# Reading an Interface: An Antibody Fv Against a Helix-Turn-Helix Domain

## The two sequences

The target is an HTH cro/C1-type domain-containing protein from Vagococcus; domains of this family typically bind DNA. The binder is an antibody Fv, a heavy-chain and a light-chain variable domain. Residues are numbered sequentially along each chain shown, not by an antibody scheme.

Target: MNTAMQKINLKEFADSKNVTVRQITEGTGISESIVNSMYNTGEFDGNDIKINDILEIMDFLGIEKVSSLVPRIK

Starting binder: VH: EVQLQQSGAELVRPGASVKLSCTASGFNFRANRLHWVKQRPEQGLEWIGRIGMLFGLTRYAPKFQDKATITADTSSNTAYLQLSSLTSEDTAVYYCTRQPTAGPYHLKYWGQGTTLTVSS VL: DIQMTQTTSSLSASLGDRVTISCRASQDIGGLLNWYQQKPDGTVKLLIYYGSTQASGVPSRFSGSGSGTDYSLTISNLEQEDIATYFCQQVYSVRFTFGGGTKVEIK

Co-folded model of the target and the binder:
Amino acid sequence: MNTAMQKINLKEFADSKNVTVRQITEGTGISESIVNSMYNTGEFDGNDIKINDILEIMDFLGIEKVSSLVPRIK
Amino acid sequence: EVQLQQSGAELVRPGASVKLSCTASGFNFRANRLHWVKQRPEQGLEWIGRIGMLFGLTRYAPKFQDKATITADTSSNTAYLQLSSLTSEDTAVYYCTRQPTAGPYHLKYWGQGTTLTVSS
Amino acid sequence: DIQMTQTTSSLSASLGDRVTISCRASQDIGGLLNWYQQKPDGTVKLLIYYGSTQASGVPSRFSGSGSGTDYSLTISNLEQEDIATYFCQQVYSVRFTFGGGTKVEIK
């Protein structure tokens, strides 16, 4: 897969709901280094993330539309 | 008003299975997580697991991985706890409780509890 | 998993007393601790979340304090309706654990 870094609005949702990177890491099973990167940079490498990872984040944070979290995905 | 109404008391024999229910009203069922908690008099409260209502994703405490199955039916606003291969250790009161869709991690709304008695 | 310890399993106090209930975590939980009240009929109610934030509708006589590993729930003026068992719960981990409970009785 030819991947560019993808935008992800993780920080805004986590901050608005008072959820820490540690809690996301534990609640989703995604590695702490990846969650930290998504939170701090607002981006992820498509090679590092599976679709189920995005679903876990959405479920954990109560996000109903994938495009709210990952704007490129409609 | 927010309510979690649990099914009635159960008396079952060892080796059987049971399915307890928790029906929600007064909130958006789809945007919530429902948790199940076990209480034995001498053991206090034990978290069993939860189900996220958006995608049906479940998490279990390791102790309950092979004992409990949590499901939900969003059309009836009902969550279920199925317990298998019942033994006397499963005799307890079981609570369902609601977590808001995302943090804060607090269990604000509790059902009334369902008493399960496993006896020969 | 994170062990939550309430060393006092029961206590007796008079109406109007100031009552303090302690809870200790086996590791630093960063203030991510909740307090619950369970009435004798089994009804469970959230009192305090995240160490010190009072849940809505909870009487002002209930307050929470503490940090790190050591936390307390205080009832500033004990009333008859406060006869209950009080549980702490850590929410630092998504695998929640509870303290063993402290039963408050009127002497």
């Amino acid at each position: 897969m030819n991947t560019a870094m993808q935008k992800i609005n993780l920080k805004e949702f986590a901050d608005s709901k008072n959820v820490t990177v540690r809690q996301i890491t534990e609640g989703t099973g995604i590695s702490e280094s990846i969650v930290n990167s998504m939170y701090n940079t607002g981006e992820f490498d498509g090679n590092d993330i599976k679709i189920n990872d995005i679903l876990e984040i959405m479920d954990f944070l109560g996000i109903e539309k994938v495009s709210s979290l990952v704007p490129r995905i409609k | 008003e927010v309510q979690l109404q649990q099914s009635g008391a159960e008396l079952v024999r060892p080796g059987a299975s049971v399915k307890l229910s928790c029906t929600a009203s007064g909130f958006n069922f789809r945007a919530n997580r429902l948790h199940w908690v076990k209480q034995r008099p001498e053991q206090g409260l034990e978290w069993i697991g939860r189900i996220g209502m958006l995608f049906g994703l479940t998490r279990y405490a390791p102790k309950f991985q092979d004992k409990a199955t949590i499901t939900a039916d969003t059309s009836s606003n009902t969550a279920y706890l199925q317990l298998s291969s019942l033994t006397s250790e499963d005799t307890a009161v079981y609570y369902c409780t609601r977590q808001p869709t995302a943090g804060p991690y607090h269990l604000k709304y509790w059902g009334q509890g369902t008493t399960l008695t496993v006896s020969s | 998993d994170i062990q939550m310890t309430q060393t006092t399993s029961s206590l007796s106090a008079s109406l109007g007393d100031r009552v303090t209930i302690s809870c200790r975590a086996s590791q630093d939980i960063g203030g991510l601790l909740n307090w619950y009240q369970q009435k004798p009929d089994g009804t469970v109610k959230l009192l305090i979340y995240y160490g010190s934030t009072q849940a809505s509708g909870v009487p002002s006589r209930f307050s929470g304090s503490g940090s790190g590993t050591d936390y307390s729930l205080t009832i500033s003026n004990l009333e008859q309706e406060d006869i209950a068992t009080y549980f702490c719960q850590q929410v630092y981990s998504v695998r929640f654990t509870f303290g063993g409970g402290t039963k408050v009785e009127i002497k």

The structures here are computed, and so is every verdict on whether a swap raises, lowers or preserves binding; nothing is measured.

## The site

The modelled site is rich in acid. On the target's helices sit R22, Q23, E26, G27, L55, E56, M58, D59 and F60, with G62 and E64 on a nearby loop. Heavy-chain arginines answer the acids: R30 pairs with E64, R50 with D59 and R59 with E56, while the R33 side chain hydrogen-bonds to the backbone of D59 and F60. Heavy-chain F55 and L57 add nonpolar contact, and Y105 lies against Q23 and F60. The light chain reaches R22, Q23 and E26 through its third loop.

Each candidate below changes the working design, meaning the best one so far.

## Heavy-chain loops H1 and H2

The likely effect of heavy-chain R to D at position 33 with G to H at position 52 is that binding gets much weaker. R33 sits in H1 and holds the backbone of D59 and F60; G52, in H2, only brushes D59. No reliable pose emerges for the pair. A plausible reason is that aspartate puts a negative charge where the target is already acidic. The working design stays as it is.

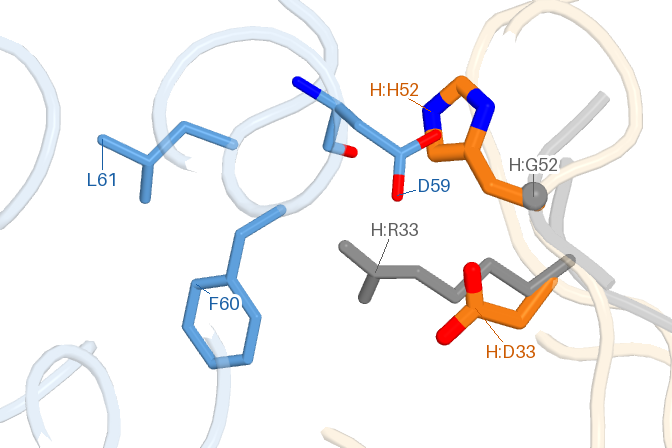
Heavy-chain R to D at position 33 and G to H at position 52, laid onto the earlier pose, near target D59, F60 and L61; the old side chains are gray, the new ones orange and the target's residues blue. In every panel, a dashed line is a polar contact in that particular model; the text follows the consensus of the predictions, so the two can differ.

With heavy-chain F to L at position 55 and light-chain R to K at position 95 in place, the binder appears to underperform the working design. F55, in H2, rests on target L55, M58 and D59, while light-chain R95, in L3, has only a marginal contact with E26. The new side chains cannot be placed with confidence, so the contacts do not explain the drop. Neither swap is kept.

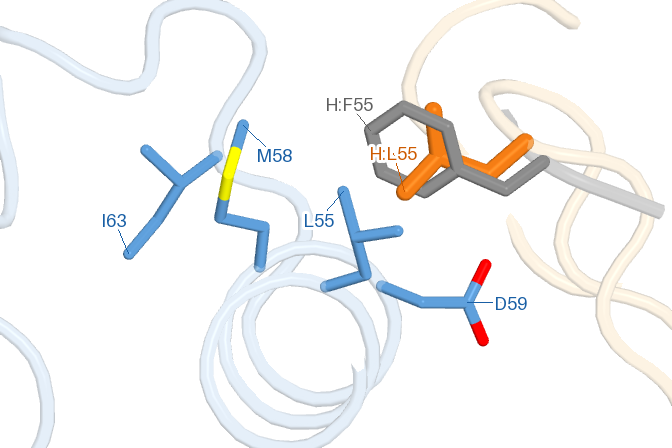
Heavy-chain F to L at position 55, near target L55, M58, D59 and I63.

The predicted consequence of heavy-chain R to K at position 33 with G to N at position 52 is weakened binding. Lysine keeps the positive charge, yet the model gives no dependable placement for either new residue. One inference is that lysine, with a single charged amine, replaces arginine's broader hydrogen-bonding group poorly beside the D59 and F60 backbone. The added bulk at position 52 could matter too. The working design is unchanged.

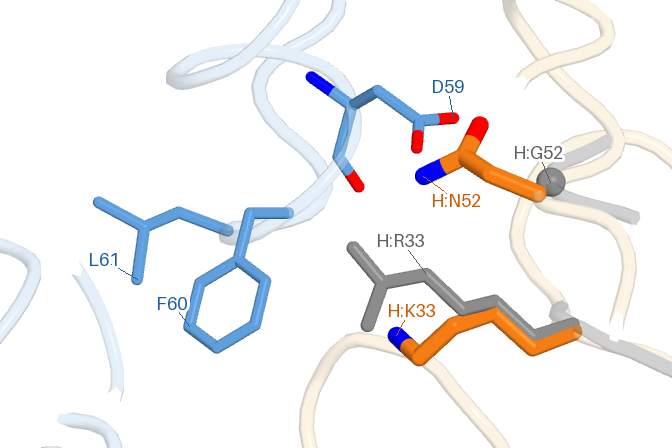
Heavy-chain R to K at position 33 and G to N at position 52, laid onto the earlier pose, near target D59, F60 and L61.

Binding to the target after heavy-chain F to K at position 55 and R to S at position 59 is, tentatively, much reduced. Here F55 gives up its aromatic ring, and R59 gives up the side chain that pairs with E56 and hydrogen-bonds to the backbone of G27. The new contacts are not resolved. Serine carries no charge to offer E56, which may contribute, though the two swaps cannot be separated. Both are dropped.

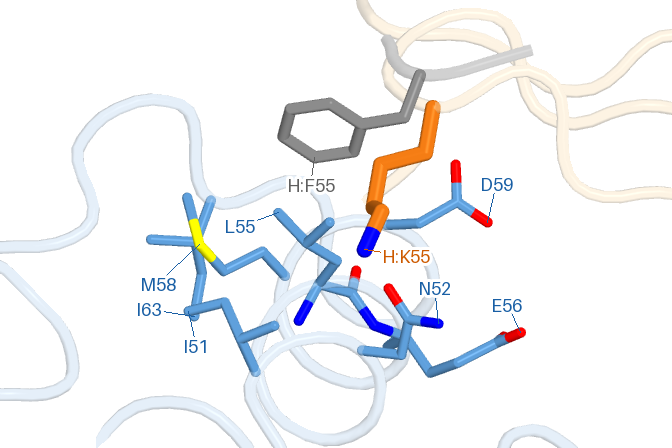
Heavy-chain F to K at position 55, laid onto the earlier pose, near target I51, N52, L55, E56, M58, D59 and I63.

In the variant with heavy-chain R to K at position 50 and R to F at position 59, the predicted bond with the target is weaker than in the working design. R50 pairs with D59, and lysine could in principle do the same. Phenylalanine at position 59, however, has no charge to set against E56, a likely but unproven cause. The model again yields no trustworthy pose, and the working design stands.

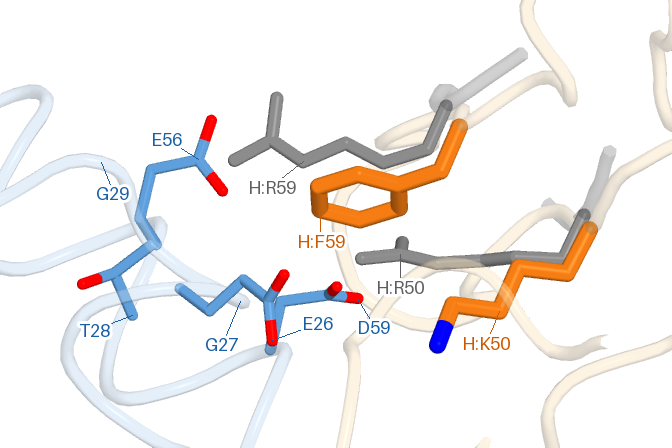
Heavy-chain R to F at position 59 and R to K at position 50, near target E26, G27, T28, G29, E56 and D59.

## Between H2 and H3

The likely effect of heavy-chain F to S at position 55 with G to S at position 103 is that binding gets neither stronger nor weaker. S55 still touches target L55 and now hydrogen-bonds to D59, but loses M58. In H3, the slight contact at position 103 moves from K17 and V19 to F60. The whole pose shifts: R33 turns to the backbone of G27 and pairs with E56, as does R50. Those new charge pairs may offset the lost ring. The working design is retained.

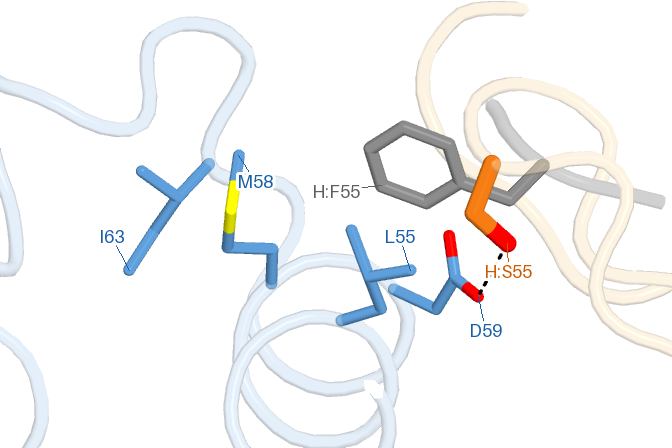
Heavy-chain F to S at position 55, near target L55, M58, D59 and I63.

With heavy-chain L to N at position 57 and light-chain R to H at position 95 in place, the binder appears to underperform the working design. L57, in H2, lies against E56 and D59; light-chain R95 grazes E26. Neither replacement has a well-defined position. Asparagine is polar and offers less nonpolar surface than leucine, which may be part of the reason. Neither swap goes forward.

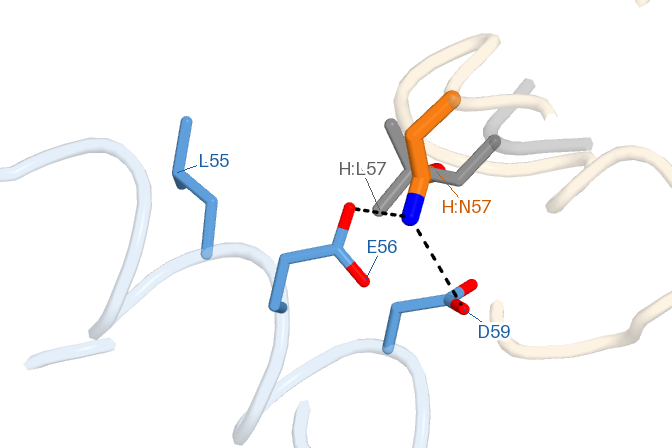
Heavy-chain L to N at position 57, near target L55, E56 and D59.

The predicted consequence of heavy-chain R to K at position 59 with G to S at position 103 is preserved binding. K59 loses the defined salt bridge with E56 and the hydrogen bond to the G27 backbone, keeping only a loose contact with E56. R33 also lets go of the F60 backbone. Lysine's positive charge near E56 may soften the loss, but the contacts do not fully account for the level result. The working design is kept.

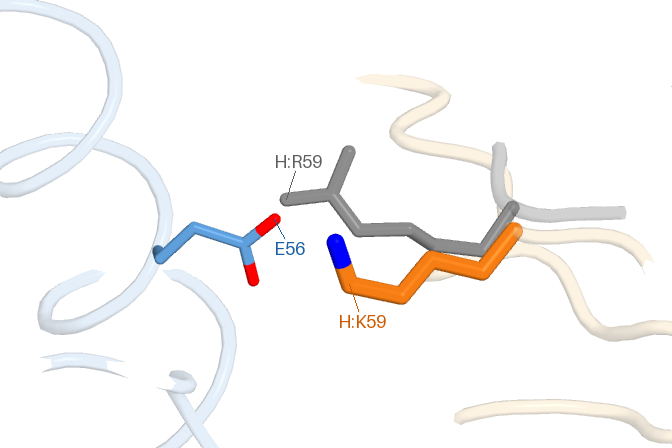
Heavy-chain R to K at position 59, with the old binder laid onto the new pose, near target E56.

Binding to the target after heavy-chain Y to L at position 105 and light-chain V to S at position 91 is, tentatively, improved. Y105, in H3, met Q23 and F60; L105 instead packs against E26, G27 and F60. S91, in L3, lacks V91's backbone hydrogen bond to Q23 and has only a light contact with E26. The pose moves, bringing R33 to the G27 backbone and both R33 and R50 into salt bridges with E56. This new charge pairing may help, but neither swap can be credited alone. Both enter the working design.

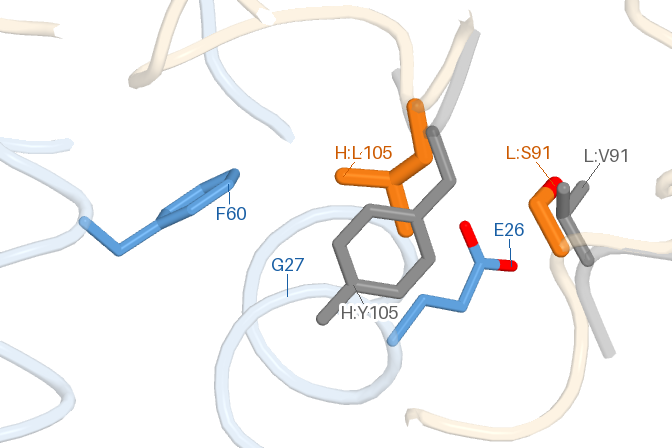
Heavy-chain Y to L at position 105 and light-chain V to S at position 91, with the old binder laid onto the new pose, near target E26, G27 and F60.

## H2, H3 and the light-chain loops

In the variant with heavy-chain T to E at position 101 and light-chain G to R at position 30, the predicted bond with the target is as strong as in the working design. T101, in H3, had contacted F60 and its backbone; E101 has no lasting contact. Light-chain R30, in L1, gains a salt bridge with E32 and a backbone hydrogen bond to R22. Gain and loss may cancel. Neither swap is carried forward.

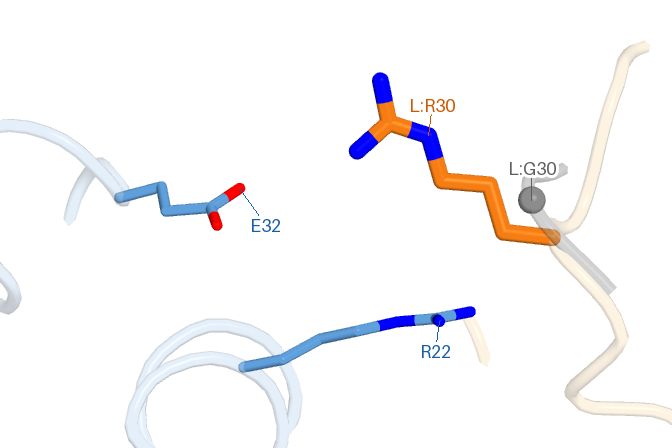
Light-chain G to R at position 30, near target R22 and E32.

The likely effect of heavy-chain L to R at position 54 with light-chain G to R at position 30 is that binding gets stronger. R54, in H2, keeps leucine's contacts with D59, G62 and E64 and adds a salt bridge with E64. Light-chain R30 again pairs with E32. Against this, T101 loses its hydrogen bond to the F60 backbone and L105 loses F60. Two added positive charges facing acids are a reasonable explanation, with their shares unknown. Both swaps join the working design.

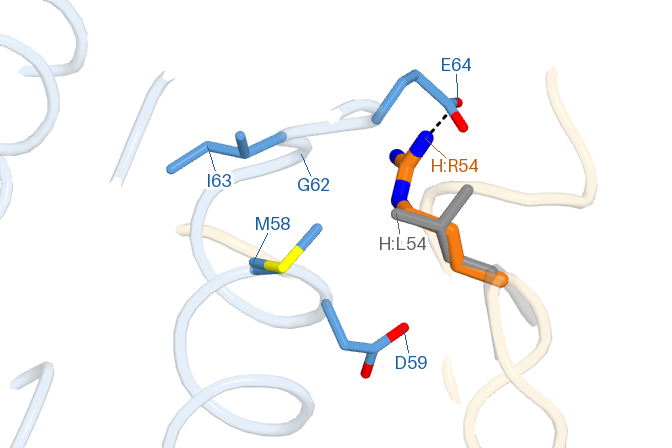
Heavy-chain L to R at position 54, near target M58, D59, G62, I63 and E64.

With heavy-chain L to A at position 57 and light-chain R to L at position 30 in place, the binder appears to underperform the working design by a wide margin. L57 now rests on target L55 and E56, and alanine is much smaller. Leucine at light-chain position 30 cannot pair with E32. Either loss could contribute, but no confident structure separates them. The working design keeps L57 and light-chain R30.

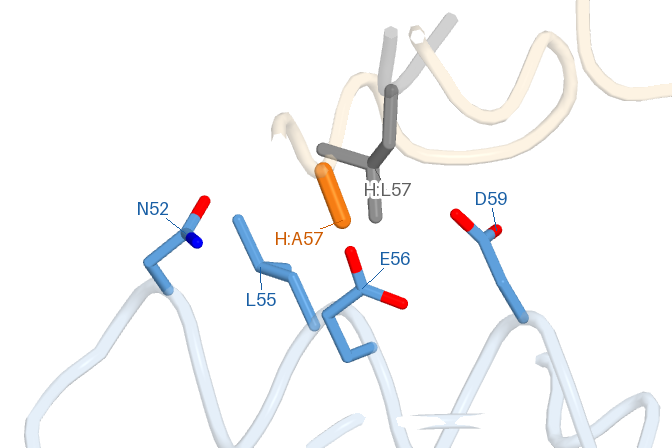
Heavy-chain L to A at position 57, near target N52, L55, E56 and D59.

The predicted consequence of heavy-chain A to P at position 102 with light-chain Y to H at position 92 is strengthened binding. In H3, A102 shared a backbone-to-backbone hydrogen bond with F60; P102 instead packs on V19 and F60. In L3, Y92 had no settled contact, while H92 comes lightly against E26. Proline's larger nonpolar surface may help, though the swaps arrive together. Both are adopted.

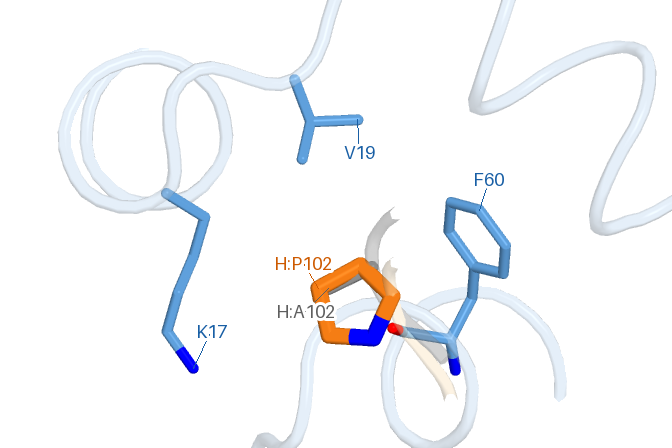
Heavy-chain A to P at position 102, near target K17, V19 and F60.

Binding to the target after heavy-chain T to L at position 101 and light-chain L to S at position 32 is, tentatively, improved. L101 touches D59 as well as F60, where T101 touched F60 alone. In L1, L32 had packed on E26; S32 hydrogen-bonds to both R22 and E26. Light-chain Y50 also gains a hydrogen bond to Q23. A nonpolar residue by F60 and a polar one between charged residues both make chemical sense, but their effects are not isolated. The working design takes both.

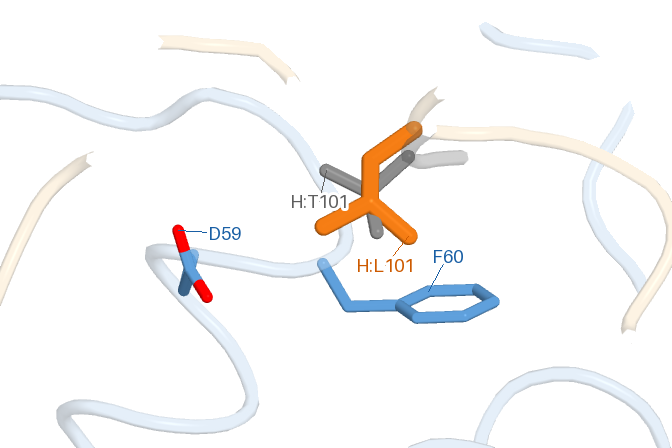
Heavy-chain T to L at position 101, near target D59 and F60.

In the variant with heavy-chain L to F at position 57 and light-chain S to V at position 93, the predicted bond with the target is weaker than in the working design. F57 touches the same residues as leucine, L55 and E56, and R33 even gains a salt bridge with D59. V93, in L3, loses the slight contact S93 had with E26. These contacts do not clearly explain the decline. Neither swap is kept.

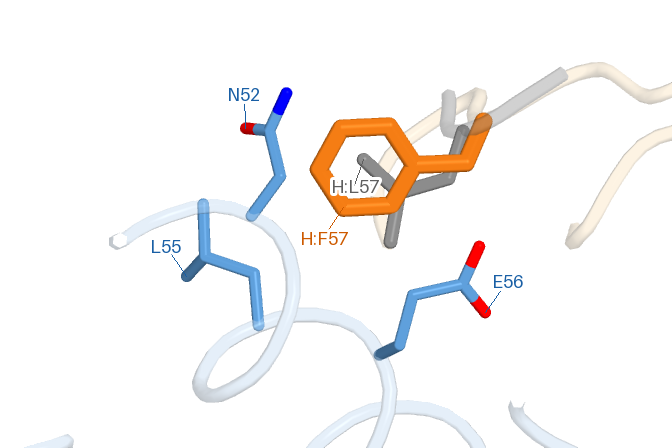
Heavy-chain L to F at position 57, near target N52, L55 and E56.

## The assembled interface

The overall best is the working design with heavy-chain L54R, T101L, A102P and Y105L, and light-chain G30R, L32S, V91S and Y92H. It is predicted to bind far better than the starting binder.

Final binder: VH: EVQLQQSGAELVRPGASVKLSCTASGFNFRANRLHWVKQRPEQGLEWIGRIGMRFGLTRYAPKFQDKATITADTSSNTAYLQLSSLTSEDTAVYYCTRQPLPGPLHLKYWGQGTTLTVSS VL: DIQMTQTTSSLSASLGDRVTISCRASQDIRGSLNWYQQKPDGTVKLLIYYGSTQASGVPSRFSGSGSGTDYSLTISNLEQEDIATYFCQQSHSVRFTFGGGTKVEIK

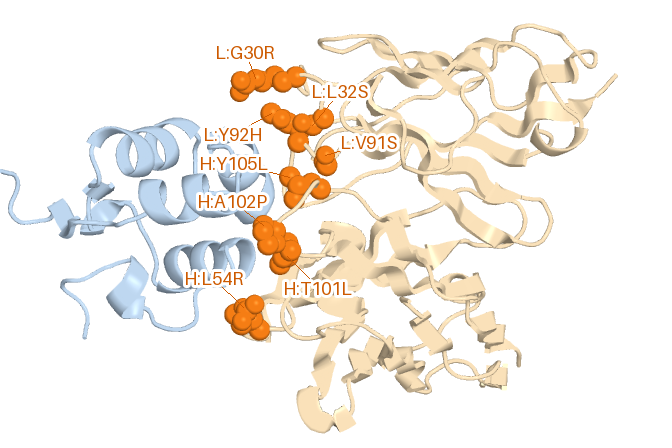
The whole final complex, with the target pale blue, the binder pale orange and the side chains that differ from the start shown as orange spheres.

## What this target wants from a binder

The predictions favor positive charge against the target's acids. In the final model, heavy-chain R33, R50 and R59 pair with E56, R30 and R54 with E64, and light-chain R30 with E32, although that last arginine also sits near the like-charged R22. At position 33, both aspartate and lysine go with weaker predicted binding, always beside a change at position 52, so arginine is the safer choice. Position 59 seems to need a positive charge: serine and phenylalanine appear in weaker pairs, while lysine appears in a level one. At position 50, lysine was tried only alongside a swap at 59, so its effect is open.

Nonpolar contact matters as well. Leucine suits position 57, where asparagine, alanine and phenylalanine all accompany losses, each with a light-chain change. Phenylalanine at 55 is favored over leucine or lysine, but serine holds level when the pose shifts, so the ring is not strictly essential. In H3, leucine at 101 and 105 and proline at 102 suit the surface around F60, G27 and V19.

On the light chain, small or polar side chains at 32 and 92 fit beside R22 and E26, and the model favors keeping S93 and R95, on thinner evidence. What to avoid is negative charge at heavy-chain position 33, loss of charge at 59, and trading away leucine at 57. Because every candidate carries two swaps, these are leanings to test one swap at a time.